# Designing a minibinder against ComFB

The target is the late competence development protein ComFB from Marinitoga.

Target sequence: MIIEKYHITNVMEHIVEEITNEMFAMPNIDMCICDRCRADVIALALNHLHPKYVVTEKGRLYSELQNYTFQTRAEVLTEVLKAMEKVKEHPSHPKEESIYRNEENIDLDELEKHFENISNNKKNK

Starting binder: NEKYKIQFSEDISVIVNFFKKDGKSSAKIKIKTKDSEFEFIIKDKEDFKNSLEDVQRLKKEGIIDKMVFRAFLYELLFVIGLNR

Co-folded model of the target and the binder:
């Protein structure tokens, strides 16, 4: 929401989206990875979290995100994980339309590379 | 100086203590269940590999469920990312 130069933003939306995307990118994910399931997880997690609205001027959202604690991140992770279990059990599409990532043994080097790519993509050019 | 908790229920949680020493980051990750408590100290890549193997075994044995395992794995990878 925007009123003149002021932006009104729920910062939890960014944190939930970020963590959900990271969970959906993991090689051992055991649920449908389609865009609808991902969106359903984000929405369900947000509905179980207290929203945190901030007023920013253009370009200041980044410093507000830097102020969120590790405990806030942990609370978001908790709700994302719970939401994933619920969406896995009851997807909004027929189950035969599900898209799965192949389940593989966890390879530490592959996982490290995966998380490195996510971190580098957050590092804006 | 950073401690946080992923609480799934009254009895089931993952607790992370993250600390820096001499520019080097390390973590203590604790898994609490109704009947047990497991502690993992992560200082280097060897600790990372050993801890992951141990927690995979706990999952296979049914001592922890999939949600606890995913939380542990996510936090383990998060801690490694902070060391870079």
């Amino acid at each position: 929401m925007i009123i003149e130069k002021y932006h009104i933003t729920n910062v939890m939306e960014h944190i939930v989206e970020e963590i959900t995307n990271e969970m959906f990118a993991m090689p051992n994910i055991d649920m449908c990875i389609c865009d609808r399931c991902r969106a359903d997880v984000i929405a369900l997690a947000l509905n179980h979290l207290h929203p945190k609205y901030v007023v920013t001027e253009k370009g200041r959202l980044y410093s507000e995100l830097q102020n969120y604690t590790f405990q806030t991140r942990a609370e978001v992770l908790t709700e994302v994980l719970k939401a994933m279990e619920k969406v896995k059990e009851h997807p909004s599409h027929p189950k035969e339309e599900s898209i799965y990532r192949n389940e593989e043994n966890i390879d530490l080097d592959e996982l490290e590379k995966h998380f490195e790519n996510i971190s580098n993509n957050k590092k804006n050019k | 100086n950073e401690k946080y908790k992923i609480q799934f229920s009254e009895d089931i949680s993952v607790i992370v203590n993250f600390f820096k020493k001499d520019g080097k980051s390390s973590a203590k990750i604790k898994i609490k269940t109704k009947d047990s408590e497991f502690e993992f100290i992560i200082k280097d890549k060897e600790d990372f590999k050993n801890s992951l193997e141990d927690v995979q075994r706990l999952k296979k044995e049914g001592i922890i469920d999939k949600m606890v395992f995913r939380a542990f794995l996510y936090e383990l990878l998060f801690v490694i990312g902070l060391n870079r």

All structures and effects described here come from computation, with no experimental measurement.

## The first strand and the two helices

The first trial, E2N/E75Q, ranks lower than the starting design, which remains the template. The binder's Asn2 rests against the target's Phe70 just as Glu2 does. In the binder's second helix, however, Gln75 loses the salt bridge that Glu75 makes with the target's Arg73, a plausible source of the decline.

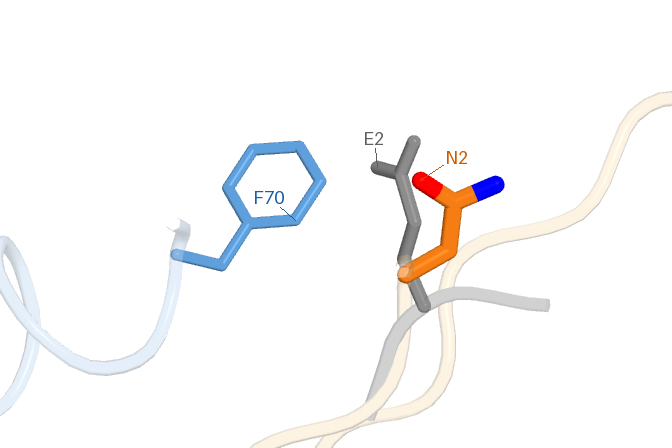
E2N beside the target's Phe70, with the old side chain in gray, the new one in orange and target residues in blue. Here and below, any dashes link polar atoms that lie close in one sampled model; a bond that most other predictions lack is treated as absent in the text.

With Y4L/K45P, the modelled interface deteriorates sharply, and the binder has no reliable placement. In the template, Tyr4 lies across the target's Phe70, Gln71 and Ala74, while Lys45 pairs with the target's Asp109 and Glu112. Leucine offers less surface, and proline removes the charge and may distort the first helix.

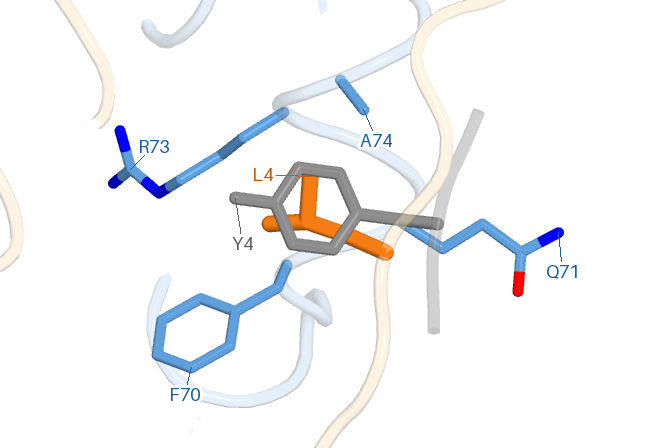
Y4L with the target's Phe70, Gln71, Arg73 and Ala74.

K45L/L77V gives a poorer predicted binder. Leu45 trades lysine's salt bridges for contact with the target's Phe115 and Glu116. In the second helix, Val77 no longer reaches the target's Leu111 and Phe115, probably because it is shorter than leucine.

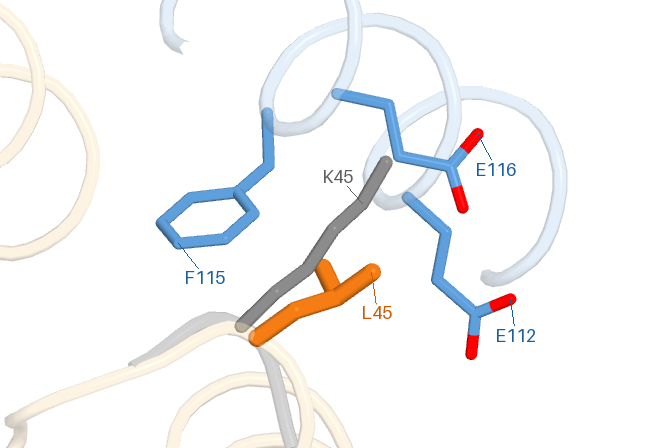
K45L near the target's Glu112, Phe115 and Glu116, with the old binder laid onto the new pose.

F8W/F69W ranks far lower and yields no trustworthy complex. The binder's Phe8 normally meets the target's Thr78 and Leu81, and its Phe69 meets the target's Ile106. Tryptophan may be too bulky for one or both sites.

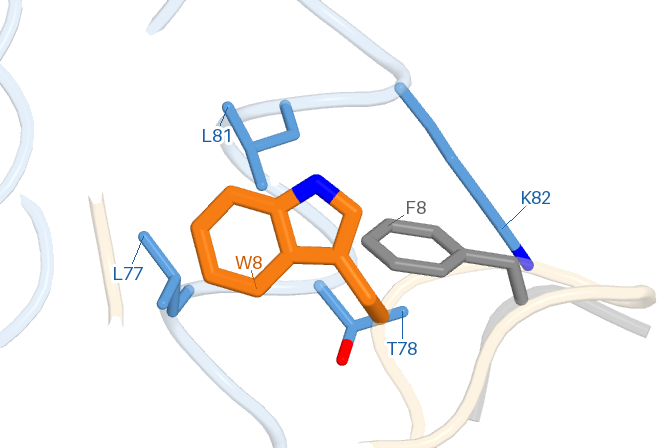
F8W near the target's Leu77, Thr78, Leu81 and Lys82, with the variant laid onto the earlier pose.

I6T/R84A is predicted to destabilize the complex greatly, leaving its arrangement uncertain. The binder's Arg84, in the tail, has no lasting contact to lose, whereas its Ile6 sits against the target's Ala74, Leu77 and Thr78. The smaller, more polar threonine on this largely nonpolar patch is the likelier cause.

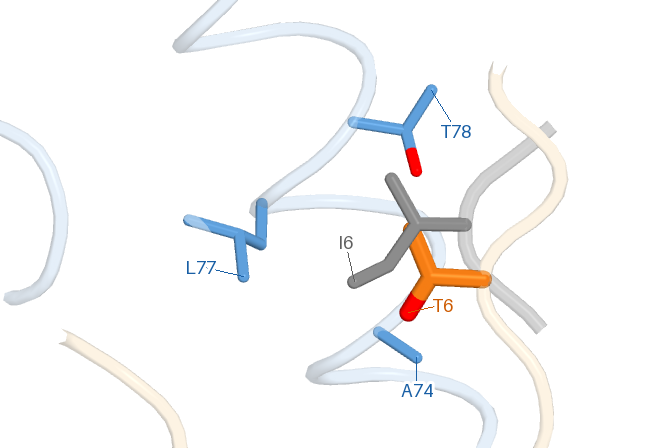
I6T with the target's Ala74, Leu77 and Thr78.

## Charges around the second helix

Y74K/R84H is inferior by the score. The binder's Lys74 keeps tyrosine's contacts with the target's Glu22, Met23 and Leu77, and turns a hydrogen bond to Glu22 into a salt bridge. It also brings positive charge near the target's Arg73, which, along with the lost ring, may outweigh that gain. The binder's His84 only grazes the target's Lys122.

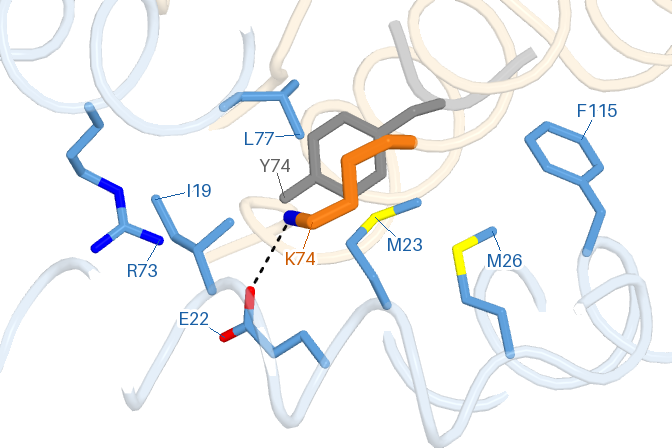
Y74K among the target's Glu22, Met23, Arg73 and Leu77.

Under R70E/F78M, the modelled interface deteriorates. The binder's Arg70 touches the target's Met23, Ile29 and Leu81, hydrogen-bonds to the Asn28 backbone and forms a salt bridge with Asp30. Glu70 keeps only the Leu81 contact and sets a like charge beside Asp30. The binder's Met78 also loses phenylalanine's hold on the target's Phe70 and Arg73, so both changes may contribute.

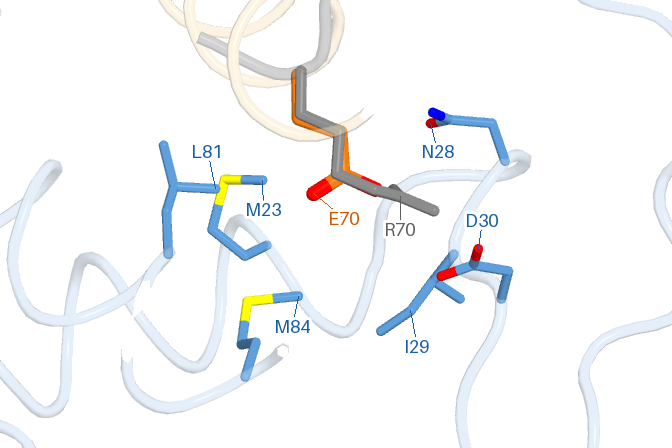
R70E with the target's Met23, Asn28, Ile29, Asp30 and Leu81.

Q56D/E75R makes a much poorer predicted binder, with no dependable pose. The binder's Gln56, in the first helix, only brushes the target's Ile106. Arg75 reverses the charge that pairs with the target's Arg73, so repulsion is a reasonable suspect, though Asp56 may matter too.

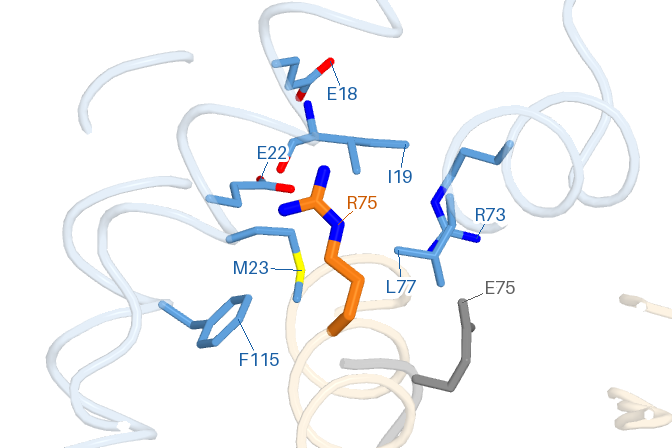
E75R near the target's Glu22 and Arg73, with the variant laid onto the earlier pose.

E75K/L77Q ranks far lower, and the model cannot place it convincingly. Binder position 75 again turns positive, while Gln77 puts a polar amide where leucine meets the target's hydrophobic Leu111 and Phe115.

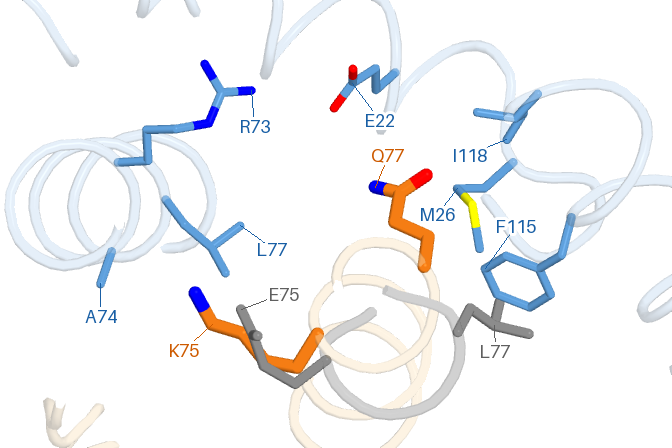
L77Q and E75K near the target's Met26, Arg73 and Phe115.

## Hydrophobic side chains on the helices and strand

F48M/L82I leaves the score about level, so the template stays. Met48, in the binder's first helix, gives up phenylalanine's contact with the target's Leu108, and Ile82 loses a faint touch on the target's Phe70. Neither contact seems essential, though new ones from the binder's Gln56 and Leu77 may compensate.

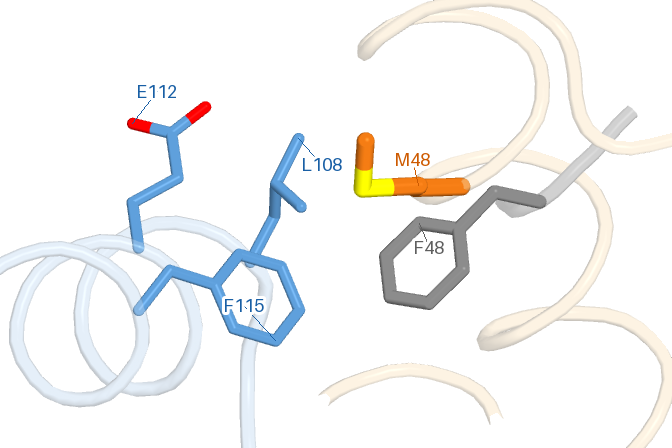
F48M with the target's Leu108, Glu112 and Phe115.

With E75K/L77M, the design is far inferior by the score and has no settled pose. Methionine keeps binder position 77 hydrophobic, yet the result matches that with glutamine. This points toward the shared Lys75, although neither trial tests it alone.

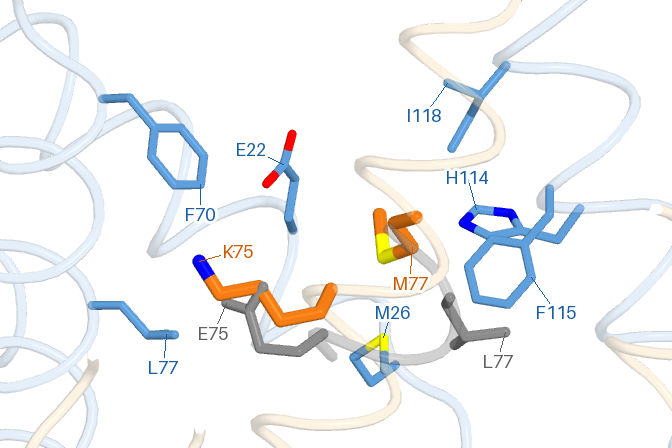
L77M and E75K near the target's Glu22, Met26 and Phe115.

Y4A/F69A is predicted to destabilize the complex. The binder's Ala4 still touches the target's Phe70 but not Gln71 or Ala74, and its Ala69 falls short of the target's Ile106. Removing two rings probably leaves too little packing. Since a pose survives with Ala4, the larger decline with Y4L/K45P may owe much to the proline.

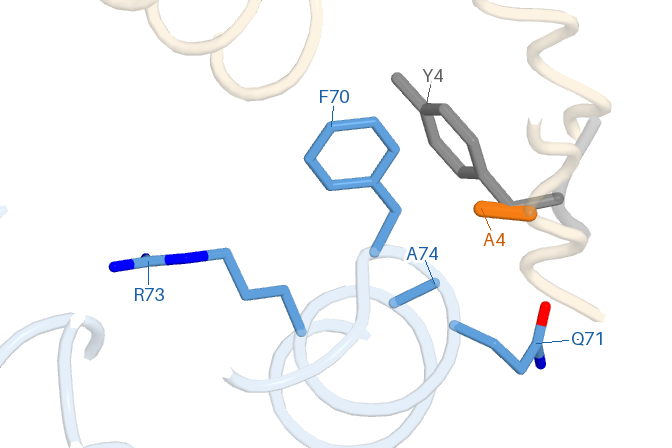
Y4A with the target's Phe70, Gln71, Arg73 and Ala74.

## The second helix and the tail

With R70M/R84Q, the modelled interface improves, and this design becomes the template. The binder's Met70 gives up arginine's hydrogen bond and salt bridge and settles against the target's Met26 and Asn28. Its Gln84 now meets the target's Phe115 and makes a backbone hydrogen bond to Lys123, while its Gly81 makes one to the target's Ser119. Either change could be responsible, but position 70 evidently can do without a positive charge.

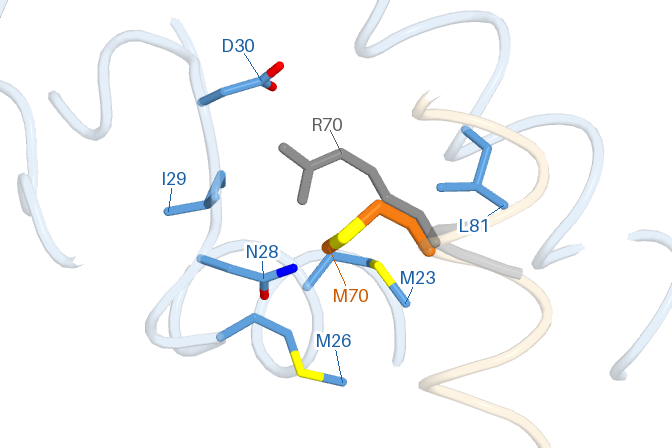
R70M with the target's Met23, Met26, Asn28, Asp30 and Leu81.

F48Q/M67Q ranks about the same as the new template and is not kept. Binder position 48 only skims the target's Leu108 with either residue. Gln67, in the second helix, exchanges methionine's packing against the target's Leu81 and Lys82 for a hydrogen bond to the Leu81 backbone, apparently an even trade.

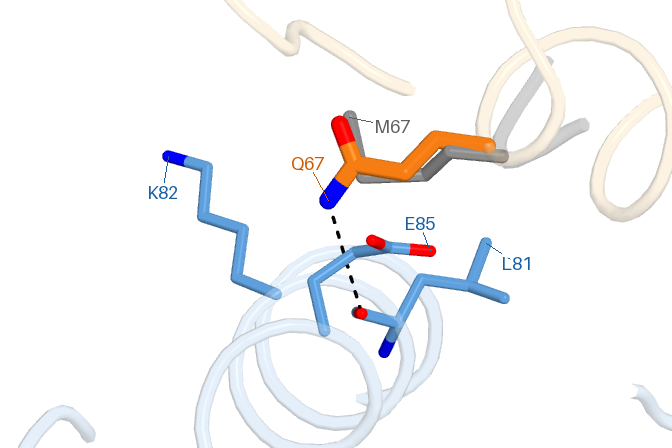
M67Q with the target's Leu81, Lys82 and Glu85.

## The first strand and its neighboring contacts

I6K/Q84A produces a far poorer predicted binder. The binder's Lys6 still reaches the target's Ala74 and Leu77, but loses Thr78 and brings a charge to a largely nonpolar surface. Ala84 loses the tail's contacts with the target's Phe115 and Lys123. Both replacements of Ile6 fare badly, consistent with a need for a hydrophobic residue, but both come paired with Ala84.

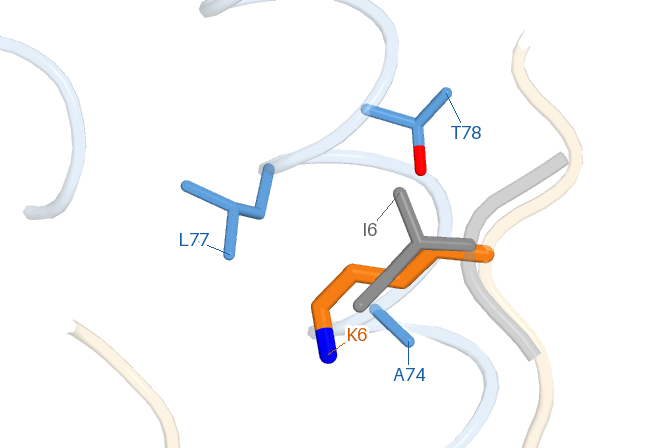
I6K with the target's Ala74, Leu77 and Thr78.

K5I/Q56F is superior by the score and becomes the template. The binder's Ile5 keeps the backbone hydrogen bond to the target's Gln71, which needs no particular side chain. Phe56 replaces a glancing contact with a ring lying against the target's Asp107, Leu108 and Leu111, and the binder's nearby Leu52 and Glu53 gain contacts too. This packing probably explains the gain, despite the tail losing its hydrogen bonds, though the two changes are not separated.

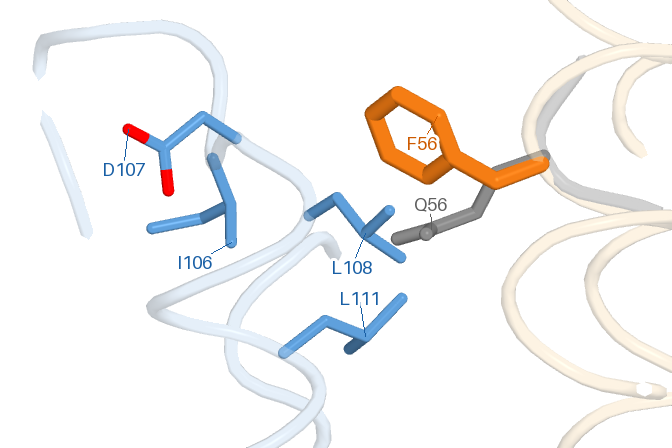
Q56F with the target's Ile106, Asp107, Leu108 and Leu111, with the old binder laid onto the new pose.

Y74I/F78L ranks far lower, with no credible placement, and the template stands. The binder's Tyr74 spans the target's Ile19, Glu22, Met23 and Leu77, and its Phe78 lies against the target's Phe70. Both replacements are hydrophobic but smaller, suggesting that the reach or shape of at least one ring matters.

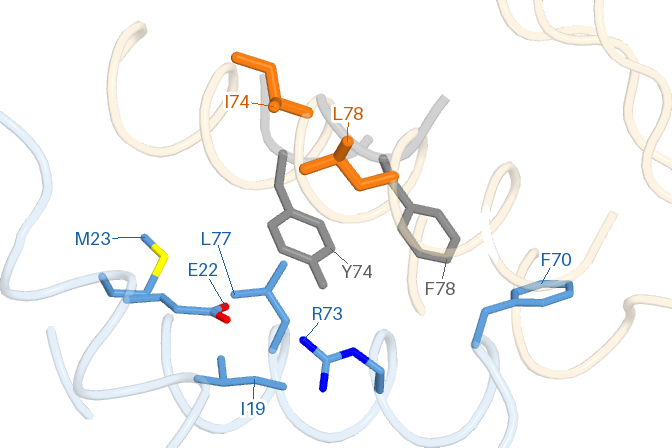
Y74I and F78L with the target's Ile19, Glu22, Met23, Phe70, Arg73 and Leu77.

## What ComFB wants from a binder

The best design carries K5I/Q56F/R70M/R84Q. It ranks far higher than the start, and its interface is predicted with confidence.

Final binder: NEKYIIQFSEDISVIVNFFKKDGKSSAKIKIKTKDSEFEFIIKDKEDFKNSLEDVFRLKKEGIIDKMVFMAFLYELLFVIGLNQ

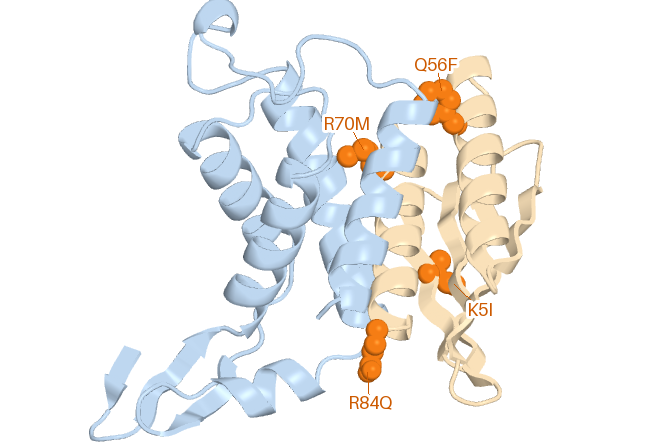
The final complex, with the target in pale blue, the binder in pale orange and the changed side chains as orange spheres.

The predictions favor broad hydrophobic coverage, although paired changes make each position's role an inference. On the binder's first strand, they favor aromatic Tyr4 and Phe8 flanking nonpolar Ile6, along the target helix from Phe70 to Leu81. On the first helix, they favor Phe56 beside Leu52, covering the target's Leu108 and Leu111.

On the second helix, the preferred side chains are Met70 against the target's Met26 and Leu81, Leu77 against its Phe115, and aromatic rings at 74 and 78. Binder position 75 fares best as glutamate, which pairs with the target's Arg73 in the starting model. Gln84 suits the tail, while binder positions 48, 67 and 82 appear more tolerant.

The predictions disfavor positive charge at binder positions 74 and 75, negative charge at 70, and polar residues at 6. They also argue against proline in the first helix, tryptophan at both 8 and 69, and shrinking the aromatic side chains at 4, 74 and 78.